The target is an AlpA family phage regulatory protein from Pseudomonadota.

Target sequence: MHKSGPDAFLLTIDDVLRMTGYRSRSSIYRLMKRSQIPLPIMVGGGRVRWRSGDIEHWLKSLPTQSYG

Starting antibody Fv, with heavy (HC) and light (LC) chains each numbered sequentially: VH: EVQLVQSGAEVKKPGESLKISCKGSGYNFTKSSIGWVRQMPGKGLEWMGMINIEEDWRYYSEKFKVQVTISADKSISTAYLQWSSLKASDTAMYYCARGETTGIVVPDYWGQGTLVTVSS VL: DIVMTQTPLSLSVTPGQPASISCRSSQSLEDDDGTSLLHWYLQKPGQSPQLLIYEASNRFSGVPDRFSGSGSGTDFTLKISRVEAEDVGVYYCMQDADLEETFGQGTKVEIK

Backbone model:
Amino acid sequence: MHKSGPDAFLLTIDDVLRMTGYRSRSSIYRLMKRSQIPLPIMVGGGRVRWRSGDIEHWLKSLPTQSYG
Amino acid sequence: EVQLVQSGAEVKKPGESLKISCKGSGYNFTKSSIGWVRQMPGKGLEWMGMINIEEDWRYYSEKFKVQVTISADKSISTAYLQWSSLKASDTAMYYCARGETTGIVVPDYWGQGTLVTVSS
Amino acid sequence: DIVMTQTPLSLSVTPGQPASISCRSSQSLEDDDGTSLLHWYLQKPGQSPQLLIYEASNRFSGVPDRFSGSGSGTDFTLKISRVEAEDVGVYYCMQDADLEETFGQGTKVEIK
């Protein structure tokens, strides 16, 4: 039996702040300017959105450190 | 050694199209962004939008987003600002400015400006 | 949009005297690490704008140390400790805390 996972959906900047732990929108915008976060898509009114799968994949790819 | 050289002054009529250019040299053009700034005669600076060259990611100021197109050609280290139909109110000086993605992302080096005159 | 308000709009200074320009934003320009996303530019007569100060207080390469920036939150100041003839022009503050970047109206500095 094959189960479909949840469909990908679009994240607002507030969703991305919540998922990353940043509190300021400007922190995300600086990551964008530095090419250090997945590209958003533009929606009407100058708003940006991210595909949920892109952000989730990106978060999993961030380096991890352990302290012995 | 970082230089941004813009195309020459233009005299146009309302309704005509125009594409002006900004060529970067002396740095890694691909690892940068180019922003465009308008200055109407005797007025202040207005940010129009930008392009991240590496990712071809663009953002337009709300005031300009339906009026202009920003683009780039990496192979010749050149960014462009383009109108499909000029208006007399587009008469202004237009500057390009770069920001490095690996340094300060703030517009740091600027082109010499392109004067665009649109008159009937 | 973040509105940037400069005062004064015009300033006439005796050579060798200090000058001070204020910039206020309609909302905070701080990011999470406390960096102020507020920058200062000078446009000398007949020239392109040039970056003076980035992130409120950092002098850009080649900028003389008579230029200094300070402030945080919504209130920022550019100071010139001893104005020289080459400092004439229009000074602009600019914010990039939002994707919609905005400039102040400009402050014209002249020598009297």

All structures and effects on binding here are computed predictions, plausible but not measured.

## Trial 1: LC Asp32 to Tyr

Q: Is the predicted effect of LC Asp32 to Tyr on affinity positive, negative, or null?

A: Strongly negative, so the starting design remains the incumbent. In CDR-L1, Asp32 rests against target Tyr22, Arg23 and Ser24, hydrogen bonding to the backbone of the latter two and to target Ser27. The Tyr variant cannot be placed reliably on the target, perhaps because a bulky ring does not fit this polar site.

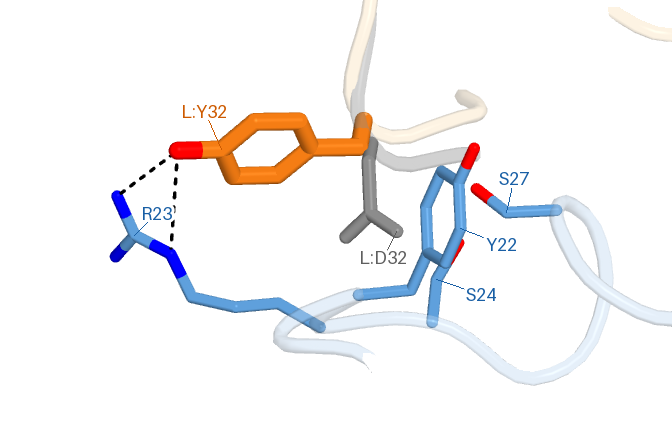
LC Asp32 (gray) to Tyr (orange), with target Tyr22, Arg23, Ser24 and Ser27 in blue. Here and below, any dashes link polar atoms that lie close in one sampled model; a bond that most other predictions lack is treated as absent in the text.

## Trial 2: LC Asp98 to Glu

Q: What consequence does LC Asp98 to Glu have for binding?

A: Essentially none is predicted, and the incumbent stays. Either acid at this CDR-L3 position only grazes target Tyr29, so the extra length seems to add nothing.

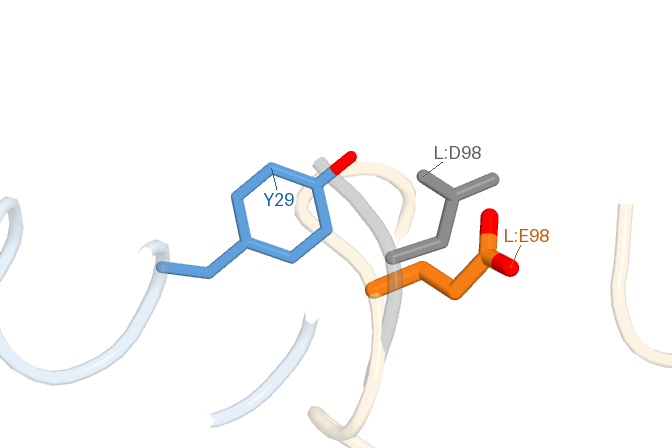
LC Asp98 to Glu, beside target Tyr29.

## Trial 3: LC Asp32 to Pro

Q: With LC Asp32 changed to Pro, would the binder hold the target more firmly?

A: No, far less firmly in the prediction, so Asp stays. Again no dependable bound structure emerges. Proline has neither a carboxylate nor a backbone NH, and together with Tyr it suggests that the hydrogen bonds of Asp are hard to replace.

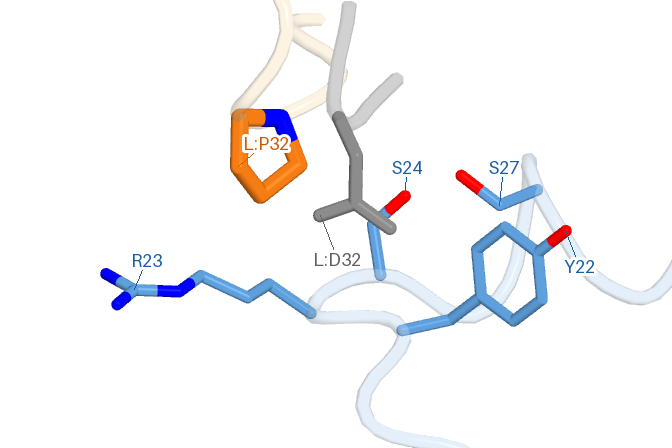
LC Asp32 to Pro, with target Tyr22, Arg23, Ser24 and Ser27.

## Trial 4: LC Thr35 to Ala

Q: Would LC Thr35 to Ala be a step backward?

A: No, predicted binding stands about still, and Thr stays. Both side chains in CDR-L1 merely brush target Arg30. A new backbone hydrogen bond from LC Glu30 to target Ser26 brings no evident benefit.

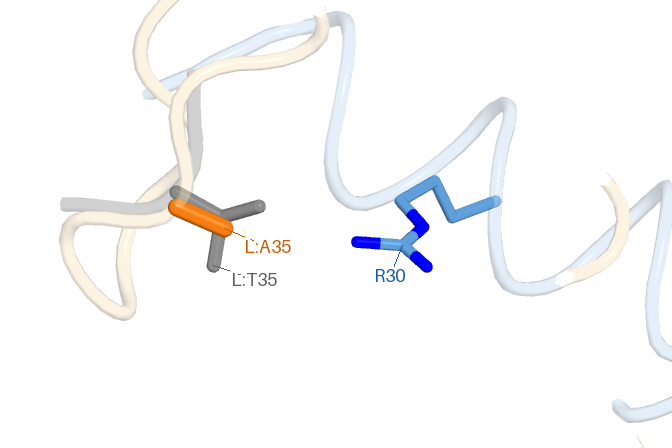
LC Thr35 to Ala, near target Arg30.

## Trial 5: HC Trp57 to Tyr

Q: Is the effect of HC Trp57 to Tyr on computed affinity positive, negative, or null?

A: Null, so Trp stays. In CDR-H2, Trp lies against target Met32, Lys33 and Leu39. Tyr trades target Lys33 for Pro40, while LC Leu99 reaches target Val48. Either aromatic ring appears able to cover this largely nonpolar patch.

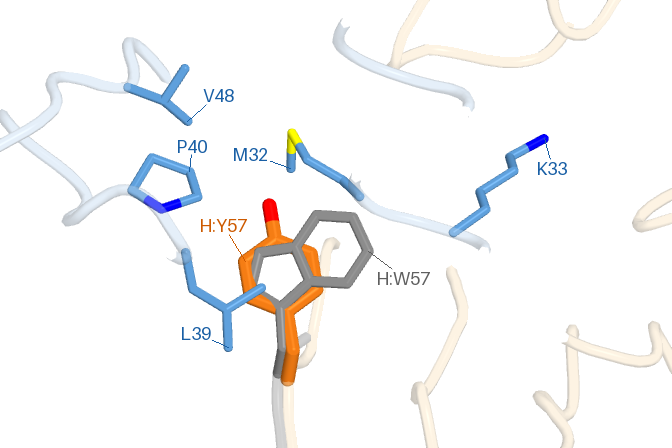
HC Trp57 to Tyr, with target Met32, Lys33, Leu39, Pro40 and Val48.

## Trial 6: LC Ala97 to Ile

Q: What does LC Ala97 to Ile do to binding?

A: Modelled binding is about unchanged, and Ala stays. This CDR-L3 alanine skims target Ser26 and Tyr29, whereas Ile presses against Ser26. That gain may be offset as LC Glu30 and Asp32 lose backbone hydrogen bonds to target Ser24 and Ser27, and LC Leu99 leaves target Met32.

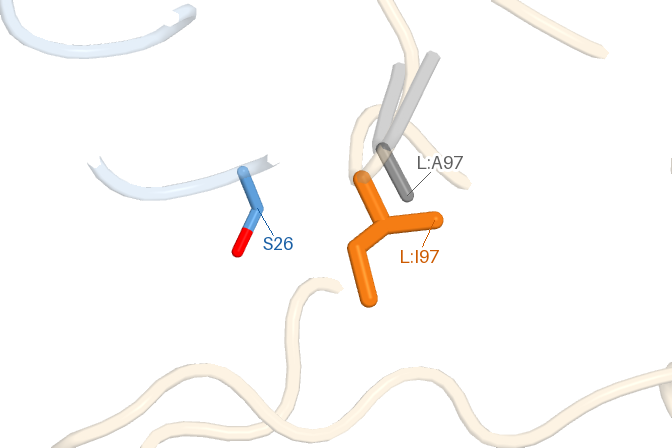
LC Ala97 to Ile, beside target Ser26.

## Trial 7: HC Gly103 to Arg

Q: Would changing HC Gly103 to Arg give a firmer hold?

A: No, a looser one is predicted, so Gly stays. In CDR-H3, a faint contact with target Arg34 becomes a backbone hydrogen bond, but HC Thr101 stops resting on that arginine. Added positive charge may also be unwelcome near this basic helix.

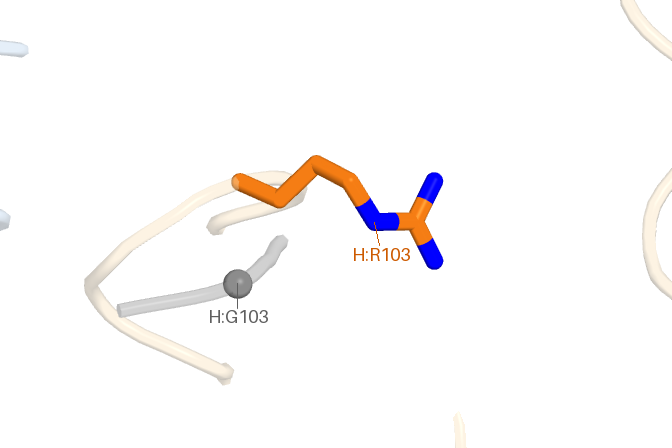
HC Gly103 to Arg, with no target residue close enough to draw.

## Trial 8: LC Asp31 to Gly

Q: Would LC Asp31 to Gly set this binder back?

A: No, expected binding is about level, and the incumbent stays. The salt bridge from this CDR-L1 aspartate to target Arg30 disappears, leaving Gly in slight contact with target Ser24 and Ser26. LC Asp32 also loses its backbone hydrogen bond to target Ser27. The salt bridge apparently contributes little overall.

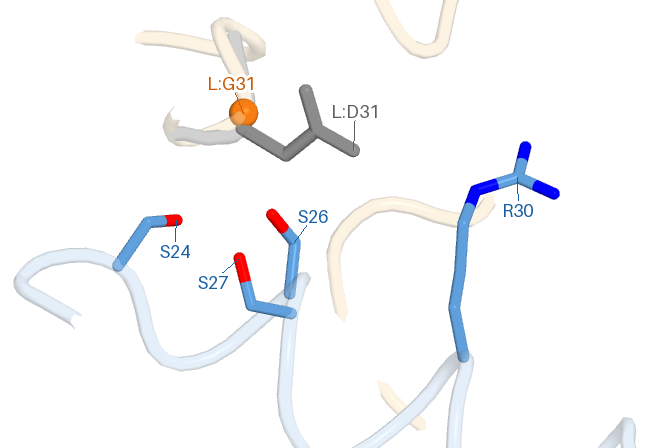
LC Asp31 to Gly, with target Ser24, Ser26, Ser27 and Arg30.

## Trial 9: LC Asp31 to Met

Q: Is the predicted effect of LC Asp31 to Met positive, negative, or null?

A: Positive, and this variant becomes the incumbent. Met gives up the salt bridge and lies along target Ser26, Ser27 and Arg30. Target Arg30 now pairs with LC Asp96 and touches HC Val105, while the LC Ala97 backbone hydrogen bonds to target Ser26. A flexible nonpolar chain probably fits this helix surface better, with another acid balancing the charge.

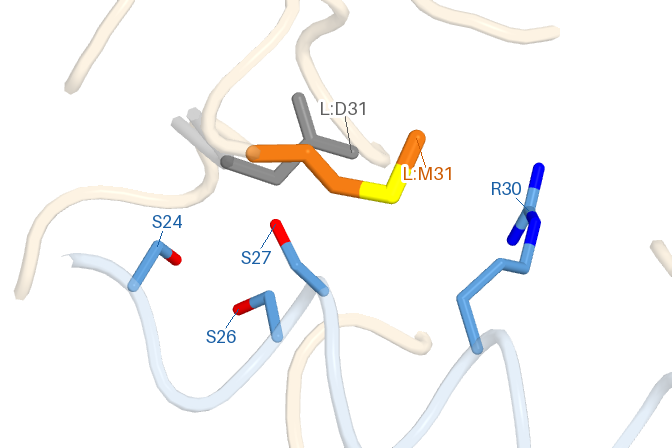
LC Asp31 to Met, with target Ser24, Ser26, Ser27 and Arg30.

## Trial 10: LC Leu37 to Val

Q: What consequence does LC Leu37 to Val have for binding?

A: Predicted binding weakens, so Leu stays. In CDR-L1, Leu leans on target Arg30, which the shorter Val hardly reaches. LC Asp96 loses its salt bridge to that arginine and LC Met31 leaves target Ser27, although HC Tyr59 gains a hydrogen bond to the target Gly46 backbone. Leu may hold the arginine in position.

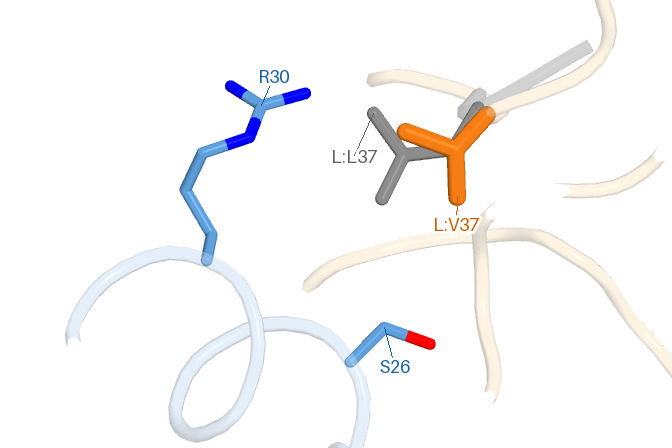
LC Leu37 to Val, near target Ser26 and Arg30.

## Trial 11: LC Met31 to His

Q: With LC Met31 changed to His, would the binder grip more firmly?

A: No, less firmly as modelled, so Met stays. His touches target Ser27 and Arg30 and hydrogen bonds to Ser27, but no longer covers Ser26. Backbone hydrogen bonds from LC Asp32 to target Ser27 and LC Ala97 to target Ser26 vanish. The rigid ring seems to suit its neighbours less well than Met does.

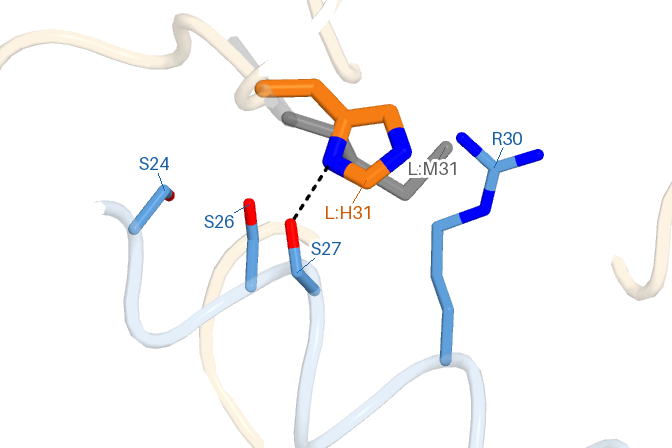
LC Met31 to His, with target Ser24, Ser26, Ser27 and Arg30.

## Trial 12: HC Val105 to Ile

Q: Would HC Val105 to Ile be a step backward?

A: No, the prediction is more like standing still, and Val stays. Both CDR-H3 residues sit against target Arg30, Lys33 and Arg34. HC Thr101 gains a backbone hydrogen bond to target Arg34 while LC Met31 loses touch with target Ser27, possibly an even trade.

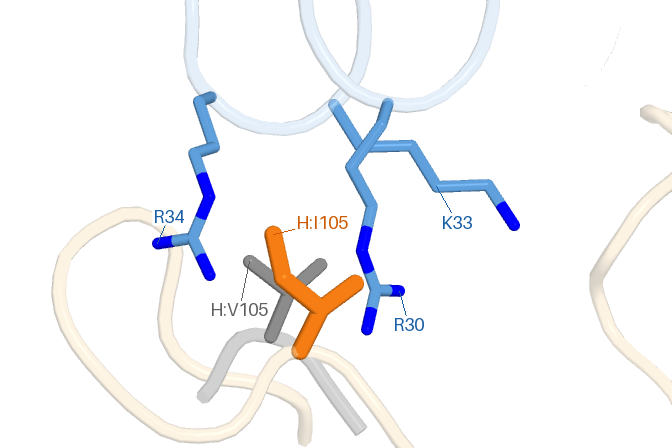
HC Val105 to Ile, with target Arg30, Lys33 and Arg34.

## Trial 13: LC Asp98 to Trp

Q: Is the effect of LC Asp98 to Trp on expected affinity positive, negative, or null?

A: Positive, so Trp joins LC Met31 in the incumbent. Asp only skirts target Tyr29 and Lys33, whereas Trp settles against target Arg25. HC Trp57 now touches target Pro40 and hydrogen bonds to its backbone, and HC Tyr59 bonds to the target Gly46 backbone, though HC Glu55 leaves target Ser35. A broad ring plausibly offers the arginine a surface that neither Asp nor Glu can.

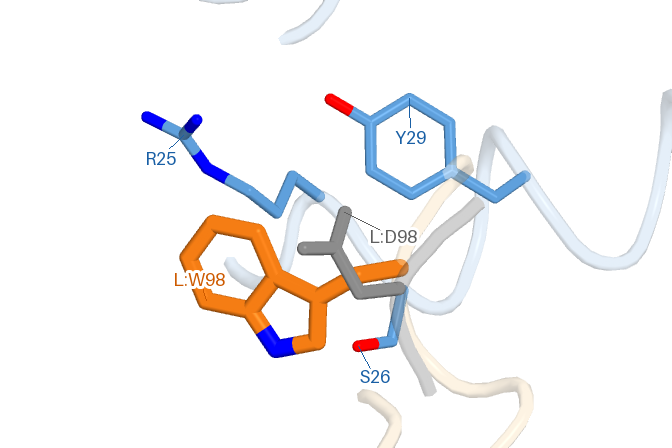
LC Asp98 to Trp, with target Arg25, Ser26 and Tyr29.

## Trial 14: HC Asn28 to Thr

Q: What does HC Asn28 to Thr mean for binding?

A: Computed binding becomes weaker, and Asn stays. Neither CDR-H1 residue keeps in contact with the target. Elsewhere, HC Trp57 loses target Pro40 and HC Tyr59 loses target Val48, while contacts form with target Lys33 and Ser35. Nothing at the changed position explains these shifts.

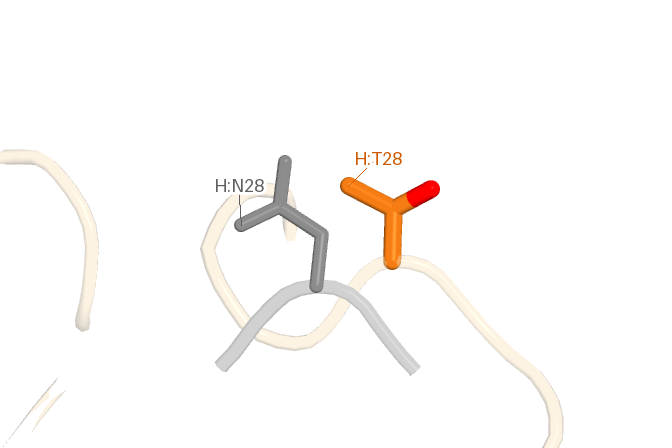
HC Asn28 to Thr, with no target residue near enough to show.

## Trial 15: HC Arg58 to Leu

Q: Would changing HC Arg58 to Leu tighten the hold on the target?

A: No, it is predicted to loosen, so Arg stays. This CDR-H2 arginine grazes target Met42, and Leu makes no lasting contact. So small a difference does not explain the result.

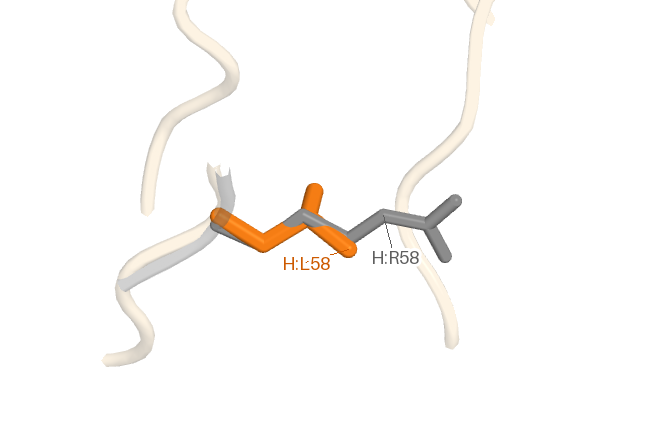
HC Arg58 to Leu, with no target residue within drawing range.

## Trial 16: LC Ala97 to Gln

Q: Would LC Ala97 to Gln be a step backward?

A: Yes, predicted binding worsens greatly, and Ala stays. Gln keeps the backbone hydrogen bond to target Ser26 and also bonds through its side chain, while contacts appear elsewhere with target Lys33 and Ser35. However, HC Trp57 parts from target Pro40 and HC Tyr59 from target Val48. Since Ile is tolerated in the starting design, size alone is an unlikely cause; the long polar chain may shift how the target sits.

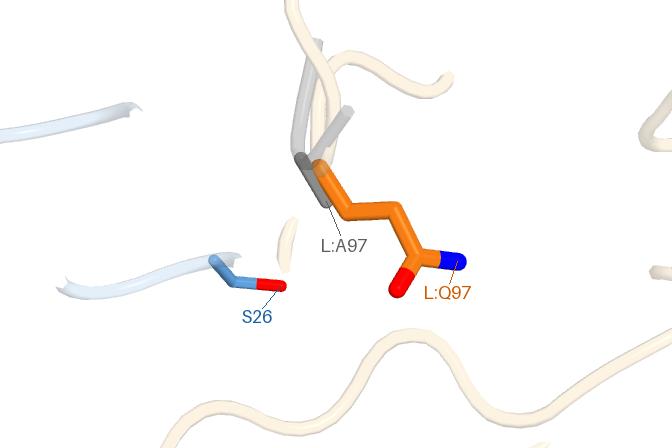
LC Ala97 to Gln, beside target Ser26.

## Trial 17: HC Asn52 to Leu

Q: Is the predicted effect of HC Asn52 to Leu positive, negative, or null?

A: Positive, and Leu enters the incumbent. In CDR-H2, Asn hydrogen bonds to target Ser35. Leu instead nestles against target Lys33 and Leu39, and HC Glu55 takes over the bond to the serine. The binder seems to gain nonpolar contact while keeping that hydroxyl satisfied.

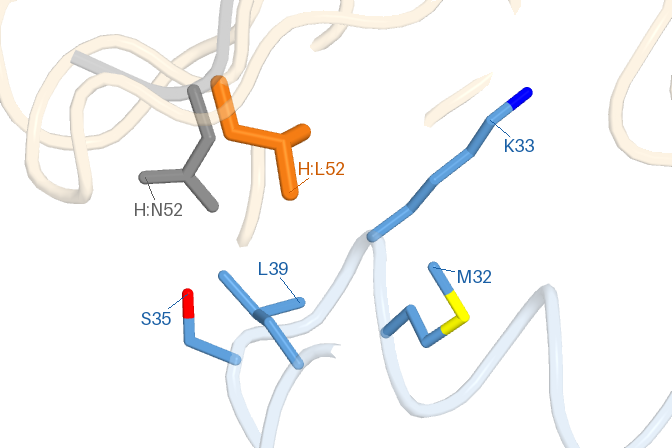
HC Asn52 to Leu, with target Met32, Lys33, Ser35 and Leu39.

## What the predictions favor

The best design carries LC Asp31 to Met, LC Asp98 to Trp and HC Asn52 to Leu, and is predicted to bind far better than the start.

Final sequence: VH: EVQLVQSGAEVKKPGESLKISCKGSGYNFTKSSIGWVRQMPGKGLEWMGMILIEEDWRYYSEKFKVQVTISADKSISTAYLQWSSLKASDTAMYYCARGETTGIVVPDYWGQGTLVTVSS VL: DIVMTQTPLSLSVTPGQPASISCRSSQSLEMDDGTSLLHWYLQKPGQSPQLLIYEASNRFSGVPDRFSGSGSGTDFTLKISRVEAEDVGVYYCMQDAWLEETFGQGTKVEIK

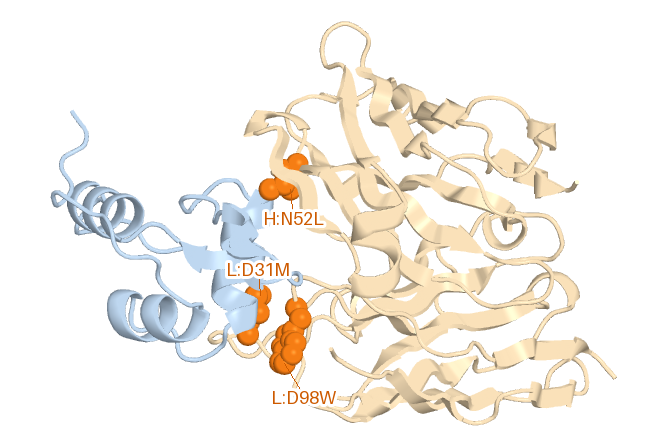
The final complex, with the target pale blue, the binder pale orange and the changed side chains as orange spheres.

The predictions favor Asp at LC 32, hydrogen bonding to target Arg23, Ser24 and Ser27. Along the target's basic helix, LC Asp96 and Glu101 supply salt bridges, though neither is varied here. Around them, nonpolar surface is preferred: Met at LC 31, Leu at LC 37 and Val or Ile at HC 105 against target Arg30, and Trp at LC 98 against target Arg25 and Tyr29. The patch around target Leu39 favors Leu at HC 52 and accepts Trp or Tyr at HC 57, with HC Tyr59 covering target Met42 and Val48.

The predictions argue most strongly against Tyr or Pro at LC 32 and Gln at LC 97. They also disfavor shortening LC Leu37, His in place of LC Met31, Arg at HC 103 and, for unclear reasons, Thr at HC 28 and Leu at HC 58. An added hydrogen bond is no assurance of better predicted binding when close contact is lost elsewhere.